Q: The target is a bacterial type II toxin-antitoxin system toxin of the RelE/ParE family.

Target sequence: MTYRVEVSRSAARAFERAPKADRLRLERAVDALSKNPRPPGKLVKAIQGSKDAFLRMRVGNCRLTYEVDDTNRMVLILGIIHRKDLEEWLRQRH

Starting minibinder sequence: DDRVIALIASNGVLLVYIYWKKDKNGELKAVVEVVKISKSDETKREFFSFDTKEEADKLAEEFVEAFRRAARQ

Backbone model:
Amino acid sequence: MTYRVEVSRSAARAFERAPKADRLRLERAVDALSKNPRPPGKLVKAIQGSKDAFLRMRVGNCRLTYEVDDTNRMVLILGIIHRKDLEEWLRQRH
Amino acid sequence: DDRVIALIASNGVLLVYIYWKKDKNGELKAVVEVVKISKSDETKREFFSFDTKEEADKLAEEFVEAFRRAARQ
Repeated sequence: MTYRVEVSRSAARAFERAPKADRLRLERAVDALSKNPRPPGKLVKAIQGSKDAFLRMRVGNCRLTYEVDDTNRMVLILGIIHRKDLEEWLRQRH
Repeated sequence: DDRVIALIASNGVLLVYIYWKKDKNGELKAVVEVVKISKSDETKREFFSFDTKEEADKLAEEFVEAFRRAARQ
């Protein structure tokens, strides 16, 4: 069963700006999430004090942050962030 | 509300952005921005403007369906 993938505007723009090698890795990651949004061996972290629970996936030097809505069979990609910028991104969501 | 549709398939990537933007006369238009990234990493970008969100959503769905149909061939 596959999940529909939606992308935030900022994540879509980050995808466009990414170098080709990173974009290819992100494409594979998104395809994998549509087939299994909770792959084994991936770091899943709920941030205390966060408005929403979300998941993180390592994709090369980038982190893909997303939410899963099992009721609607949907994955919402919230961000595509270089690992050095992740702490800033998380801080801005609180 | 602004939205993005993203499709990744064997024929490339389609991103469809739908948002409001003021035109030169200050009137709010519903914009559909269509981005196609080919397998060879070439990017093509097109913009379409409508008076209503319904018209914009309809065009966006037409691009989505055309992309899916092309990906199955």

A: All the structures and binding outcomes here are computed predictions, not measurements.

Q: The first step makes L15I and Y17E in the binder. Would swapping the starting design for this variant improve binding?

A: No, it is predicted to be a large setback. Both residues sit on the binder's second strand. L15 rests against the target's E16, while Y17 lies across R9, A12, R13 and E16, hydrogen bonding to E16 and the backbone of A12. The variant has no reliable modelled placement on the target. Trading a broad ring for a negative charge near E16 is a plausible cause, but the two edits cannot be separated.

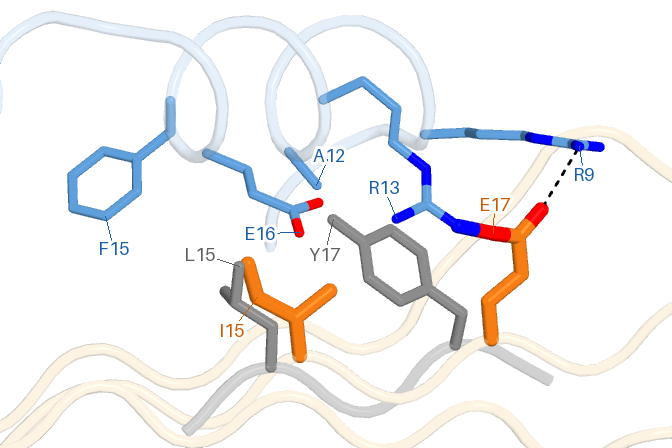
Binder edits Y17E and L15I near target R9, A12, R13, F15 and E16, with old side chains gray, new ones orange and target residues blue. The close-ups each come from a single predicted structure, whose polar contacts are dashed; the text follows the consensus of the predictions, so the two can differ.

Q: How does a variant with V4D and Y19S rank against the current lead, still the starting design?

A: Below it in predicted binding. V4, on the binder's first strand, nestles against the target's V7, R9 and A12. Aspartate gains a salt bridge and a backbone hydrogen bond with R9 but gives up V7 and A12. On the second strand, serine only grazes R9, where Y19 leans on it. The new polar bonds apparently do not repay the lost packing, though either edit could be responsible.

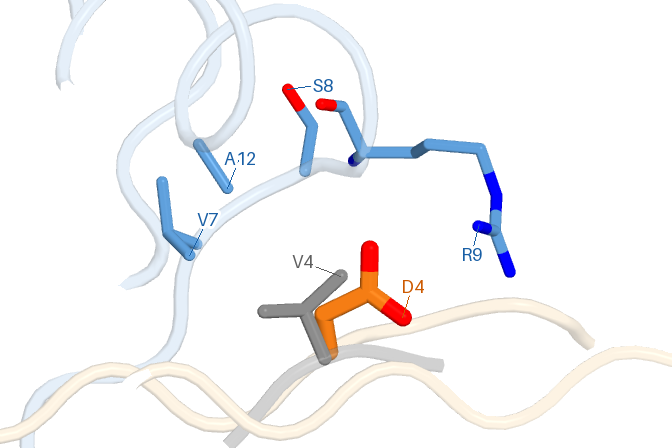
Binder edit V4D with target V7, S8, R9 and A12.

Q: Is Y17W bad news for binding?

A: Yes, the prediction is much worse. The tyrosine's packing and hydrogen bonds give way to a complex that cannot be modelled with confidence. Tryptophan is aromatic too, but it is bulkier and lacks the hydroxyl, so shape or hydrogen bonding probably matters here.

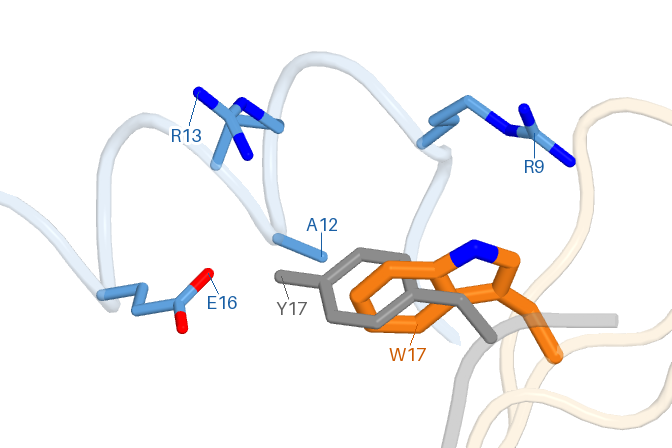
Binder edit Y17W with target R9, A12, R13 and E16.

Q: How is binding affected by I8V together with V13I?

A: Negatively, according to the prediction. On the binder's first strand, valine at position 8 touches the target's E27 and V30, as isoleucine does. On the second, isoleucine at position 13 keeps valine's contacts with target F15 and E27 and adds R23. No partner is lost, so the contacts do not explain the drop.

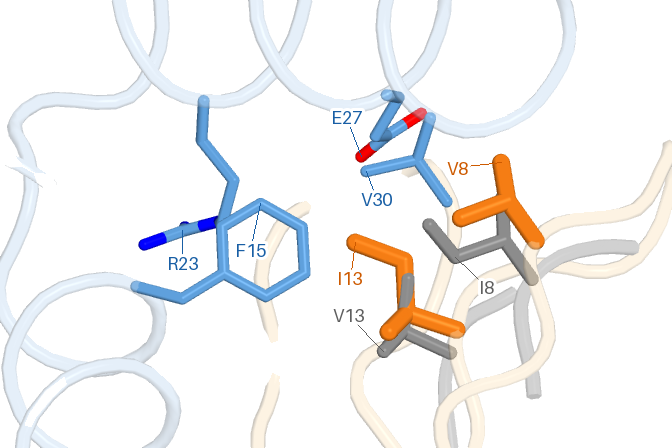
Binder edits V13I and I8V with target F15, R23, E27 and V30.

Q: Would Y17V improve on the current lead?

A: No, it is a large predicted setback, again with no dependable binding position. Valine suits a strand, but it can neither span the target's helix from R9 to E16 nor form side-chain hydrogen bonds. With both a smaller and a larger replacement faring badly, the site appears to favor tyrosine's particular combination of ring and hydroxyl.

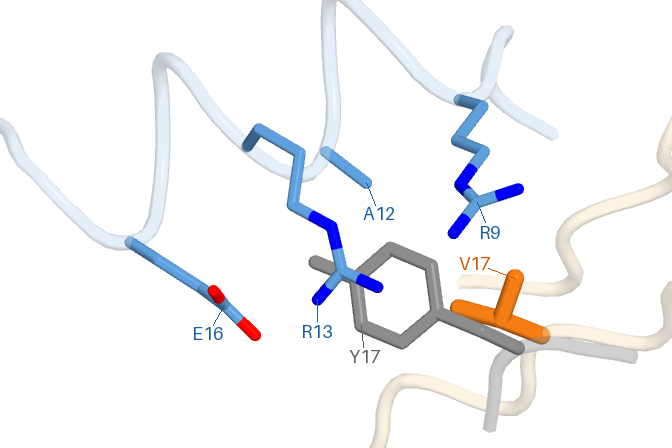
Binder edit Y17V with target R9, A12, R13 and E16.

Q: Where does K39R rank against the current lead?

A: Above it in predicted binding. K39 sits in a binder loop and makes no lasting contact with the target, whereas arginine forms a salt bridge with the target's E27. The charge is unchanged, so the gain probably comes from arginine's longer reach and its flat guanidinium group, which pairs well with a carboxylate. This variant becomes the current lead.

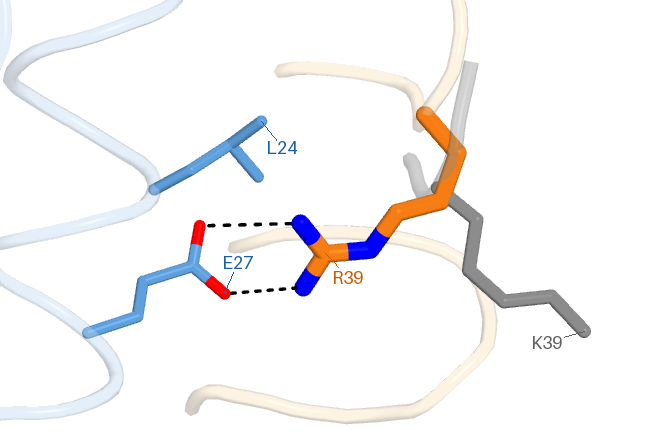
Binder edit K39R with target L24 and E27.

Q: Is I8V by itself bad news for this lead?

A: Yes, predicted binding falls. Here the binder's I8 touches the target's E27, and valine touches both E27 and V30. Elsewhere, binder V4 gains contact with R9, while binder Y17 loses a hydrogen bond to the backbone of R13. The shorter side chain may let the sheet settle a little differently, but the local contacts offer no clear reason.

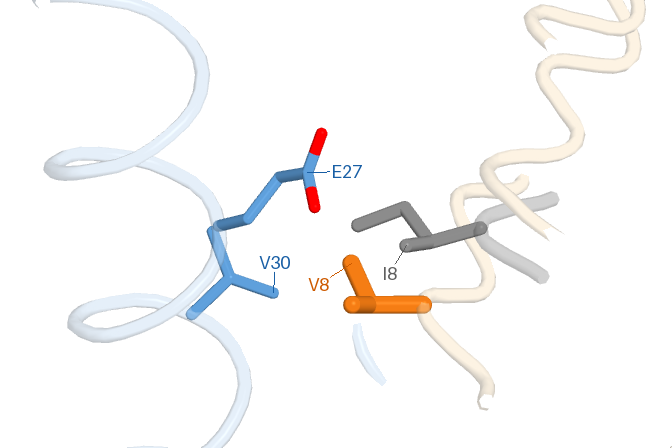
Binder edit I8V with target E27 and V30.

Q: What does D41G do to binding?

A: It lowers it, in the prediction. D41, on the binder's fourth strand, lies against the target's K20 and forms a salt bridge with R23. Glycine manages only a backbone hydrogen bond to R23, and binder Y17 again loses its bond to the R13 backbone. An acid seems well suited to this positive patch, and glycine may also loosen the strand. The lead still carries only K39R.

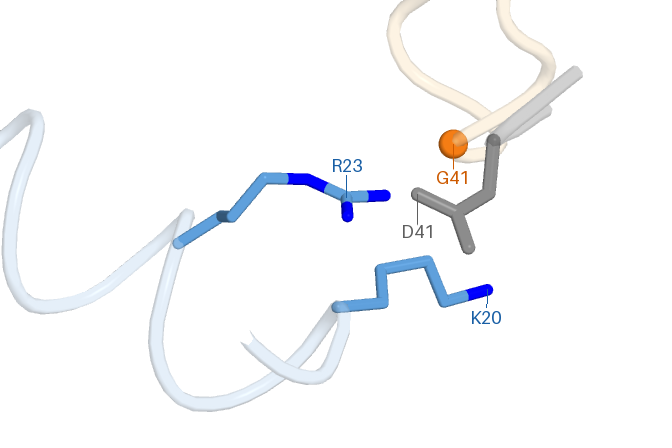
Binder edit D41G with target K20 and R23.

Q: Would adding A6M and I8V together improve the current lead?

A: Yes, an improvement is predicted. A6, on the binder's first strand, hardly reaches the target's V7. Methionine extends to V7, F15 and V30, a hydrophobic patch between the target's strand and helices, and its backbone hydrogen bonds to that of target V5. Binder V4 gains a similar bond with V7, so the two strands pair up. Binder V8 touches E27 and V30, and binder R3 gains a salt bridge with E6, though it also nears the positive R4.

In exchange, binder Y17 loses its bonds to the backbone of A12 and R13, and binder I37 eases off target F15. Since I8V alone ranks lower, the methionine probably supplies the gain. Both edits join K39R in the current lead.

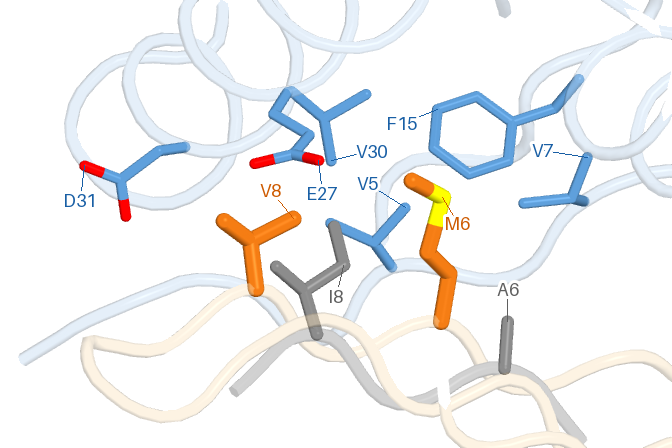
Binder edits A6M and I8V with target V5, V7, F15, E27, V30 and D31.

Q: How should the D2E variant be ranked?

A: Level with the current lead in predicted binding. D2, in a loop at the start of the binder, forms a salt bridge with the target's R9, and glutamate does the same. The loop can presumably absorb the extra length. D2 stays.

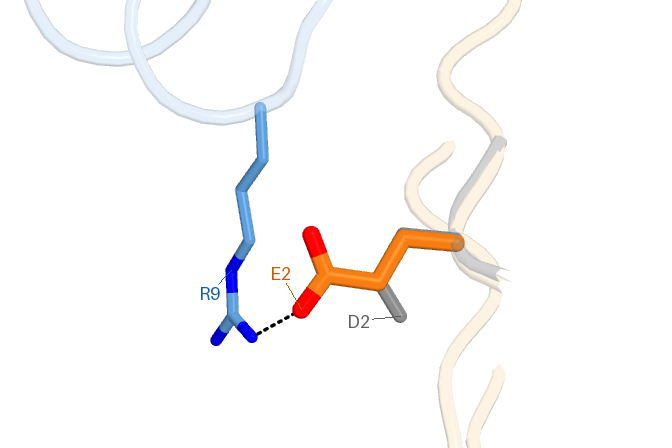
Binder edit D2E with target R9.

Q: Are L15F and I37Q bad news for binding?

A: Yes, the predicted loss is large. The binder's L15 fits against the target's F15 and E16, and phenylalanine reaches R23 as well. On the third strand, I37 skims target F15, while glutamine skims E16 instead. The whole binder shifts, gaining contacts with target R9, R23 and L76, but binder V4 comes away from A12 and binder V8 from V30. The larger ring may pry the surfaces apart, although the glutamine could contribute.

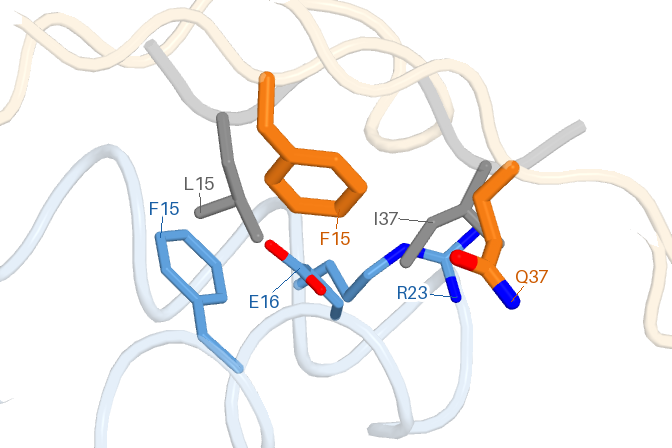
Binder edits L15F and I37Q with target F15, E16 and R23, the old binder overlaid on the new pose.

Q: How is binding affected by V4A?

A: Hardly at all, by prediction. Alanine gives up valine's packing with the target's V7, R9 and A12 but keeps the backbone hydrogen bond to V7. Meanwhile, binder D2 gains a backbone bond with R9, and binder R3 settles against E6 and L76 and away from R4. These adjustments may offset the loss, and the strand pairing seems to matter more than this side chain. The lead keeps V4.

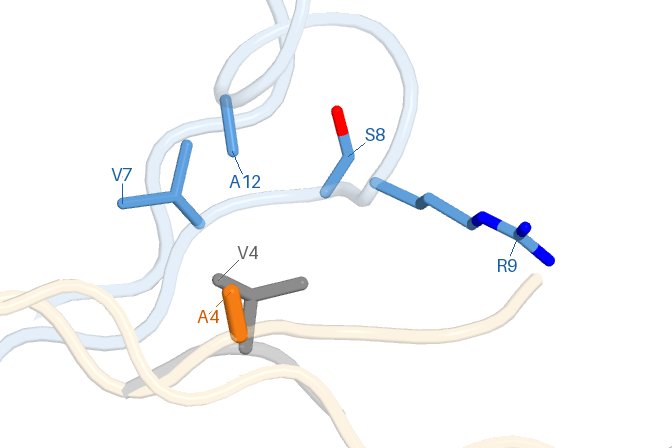
Binder edit V4A with target V7, S8, R9 and A12.

Q: Would a variant with D2E and Y19R be an upgrade?

A: No, it is predicted to be a lateral change. Glutamate keeps the salt bridge to the target's R9 and also packs against it. Arginine replaces Y19's contact with R9 by a positive charge close to both R9 and R13. That looks unfavorable, but solvent may screen it, or the glutamate may compensate. Neither edit is kept.

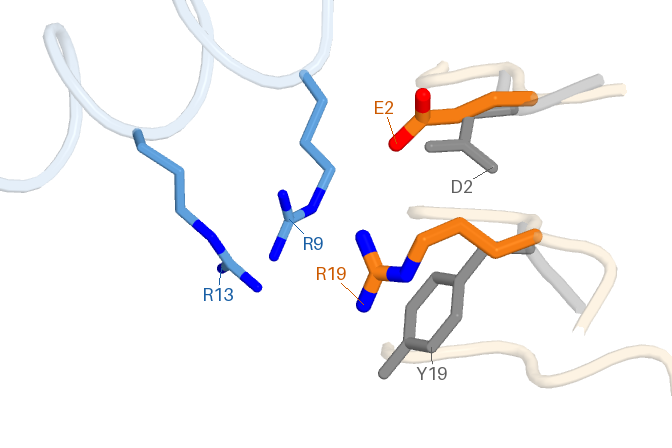
Binder edits Y19R and D2E with target R9 and R13.

Q: Where does Y17W combined with E33Q rank?

A: Below the current lead in predicted binding. The binder's Y17 now covers the target's R9, A12, R13 and E16 and hydrogen bonds to the last two. Tryptophan retains only the packing with R9 and A12. On the third strand, glutamine loses E33's salt bridge to R13, and binder V4 and Y19 also slip off R9. This fits the earlier preference for tyrosine, but the share due to E33Q is unknown.

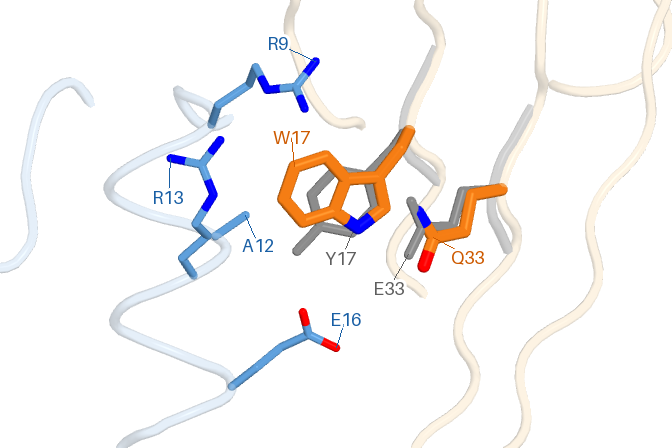
Binder edits Y17W and E33Q with target R9, A12, R13 and E16.

Q: Is the pair I37S and R45Y bad news?

A: Yes, binding is expected to weaken. R45, on the binder's fourth strand, forms a salt bridge with the target's E16 despite lying near the positive R13, and tyrosine merely brushes E16. Serine drops I37's faint contact with target F15, while binder V8 picks up D31. The missing salt bridge is a likely cause, though the serine might also destabilize its strand.

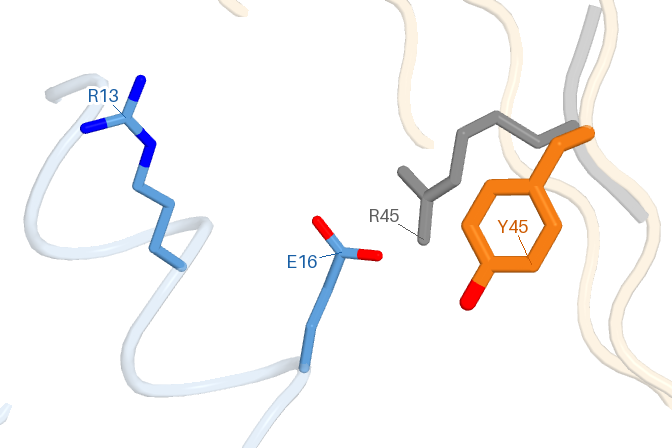
Binder edit R45Y with target R13 and E16.

Q: What happens to binding with V35N?

A: Very little, in the prediction. V35, on the binder's third strand, rests on the target's E16, and asparagine hydrogen bonds to it instead. One kind of contact seems to substitute for the other, so the lead is unchanged.

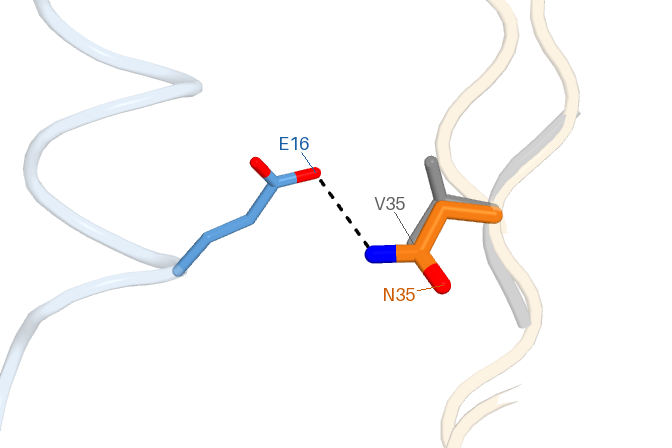
Binder edit V35N with target E16.

Q: Would D2Y improve on the current lead?

A: No, predicted binding stays about the same. Tyrosine lies against the target's R9 in place of aspartate's salt bridge, while binder V4, Y17 and Y19 lose their packing with R9. With aspartate, glutamate and tyrosine all ranking alike, that salt bridge appears dispensable.

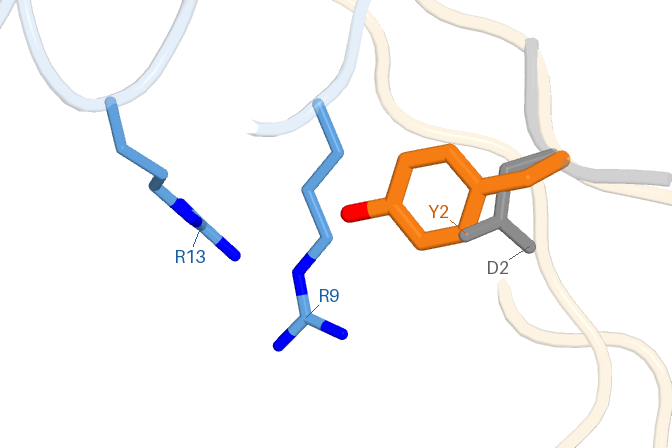
Binder edit D2Y with target R9 and R13.

Q: Which design is best overall?

A: The one carrying A6M, I8V and K39R. It is predicted to bind far better than the starting design, and its interface is modelled with confidence.

Final sequence: DDRVIMLVASNGVLLVYIYWKKDKNGELKAVVEVVKISRSDETKREFFSFDTKEEADKLAEEFVEAFRRAARQ

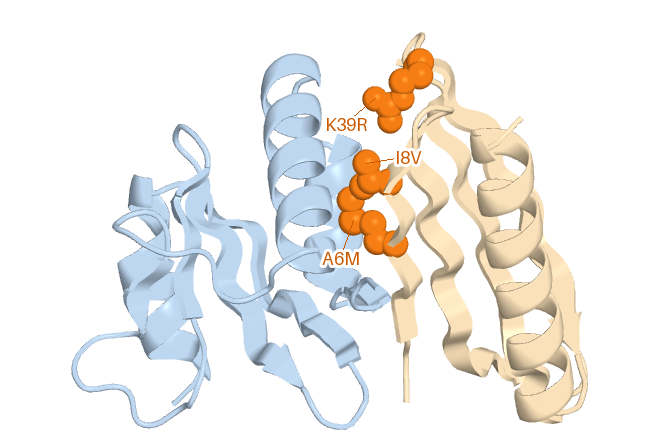
The whole final complex, with the target pale blue, the binder pale orange and side chains that differ from the start as orange spheres.

Q: What does this target want from a binder?

A: The predictions favor a sheet laid across the target's helices, with its first strand paired to the target's backbone at V5 and V7. Binder position 6 benefits from a long hydrophobic side chain such as methionine, reaching target V7, F15 and V30. Position 17 wants tyrosine, packed from R9 to E16 and able to hydrogen bond. Around these, the predictions favor complementary charges: arginine at 39 for the target's E27 and aspartate at 41 for K20 and R23. Arginine at 45 for E16 and glutamate at 33 for R13 also look useful, though each is changed only alongside another edit.

Binder positions 2 and 35 tolerate the alternatives tried, as does position 4 with alanine. The predictions argue against replacing Y17, removing the acid at 41 or shortening I8 without the methionine at 6. Evidence from paired edits also suggests keeping leucine at 15 and avoiding an acid at 4.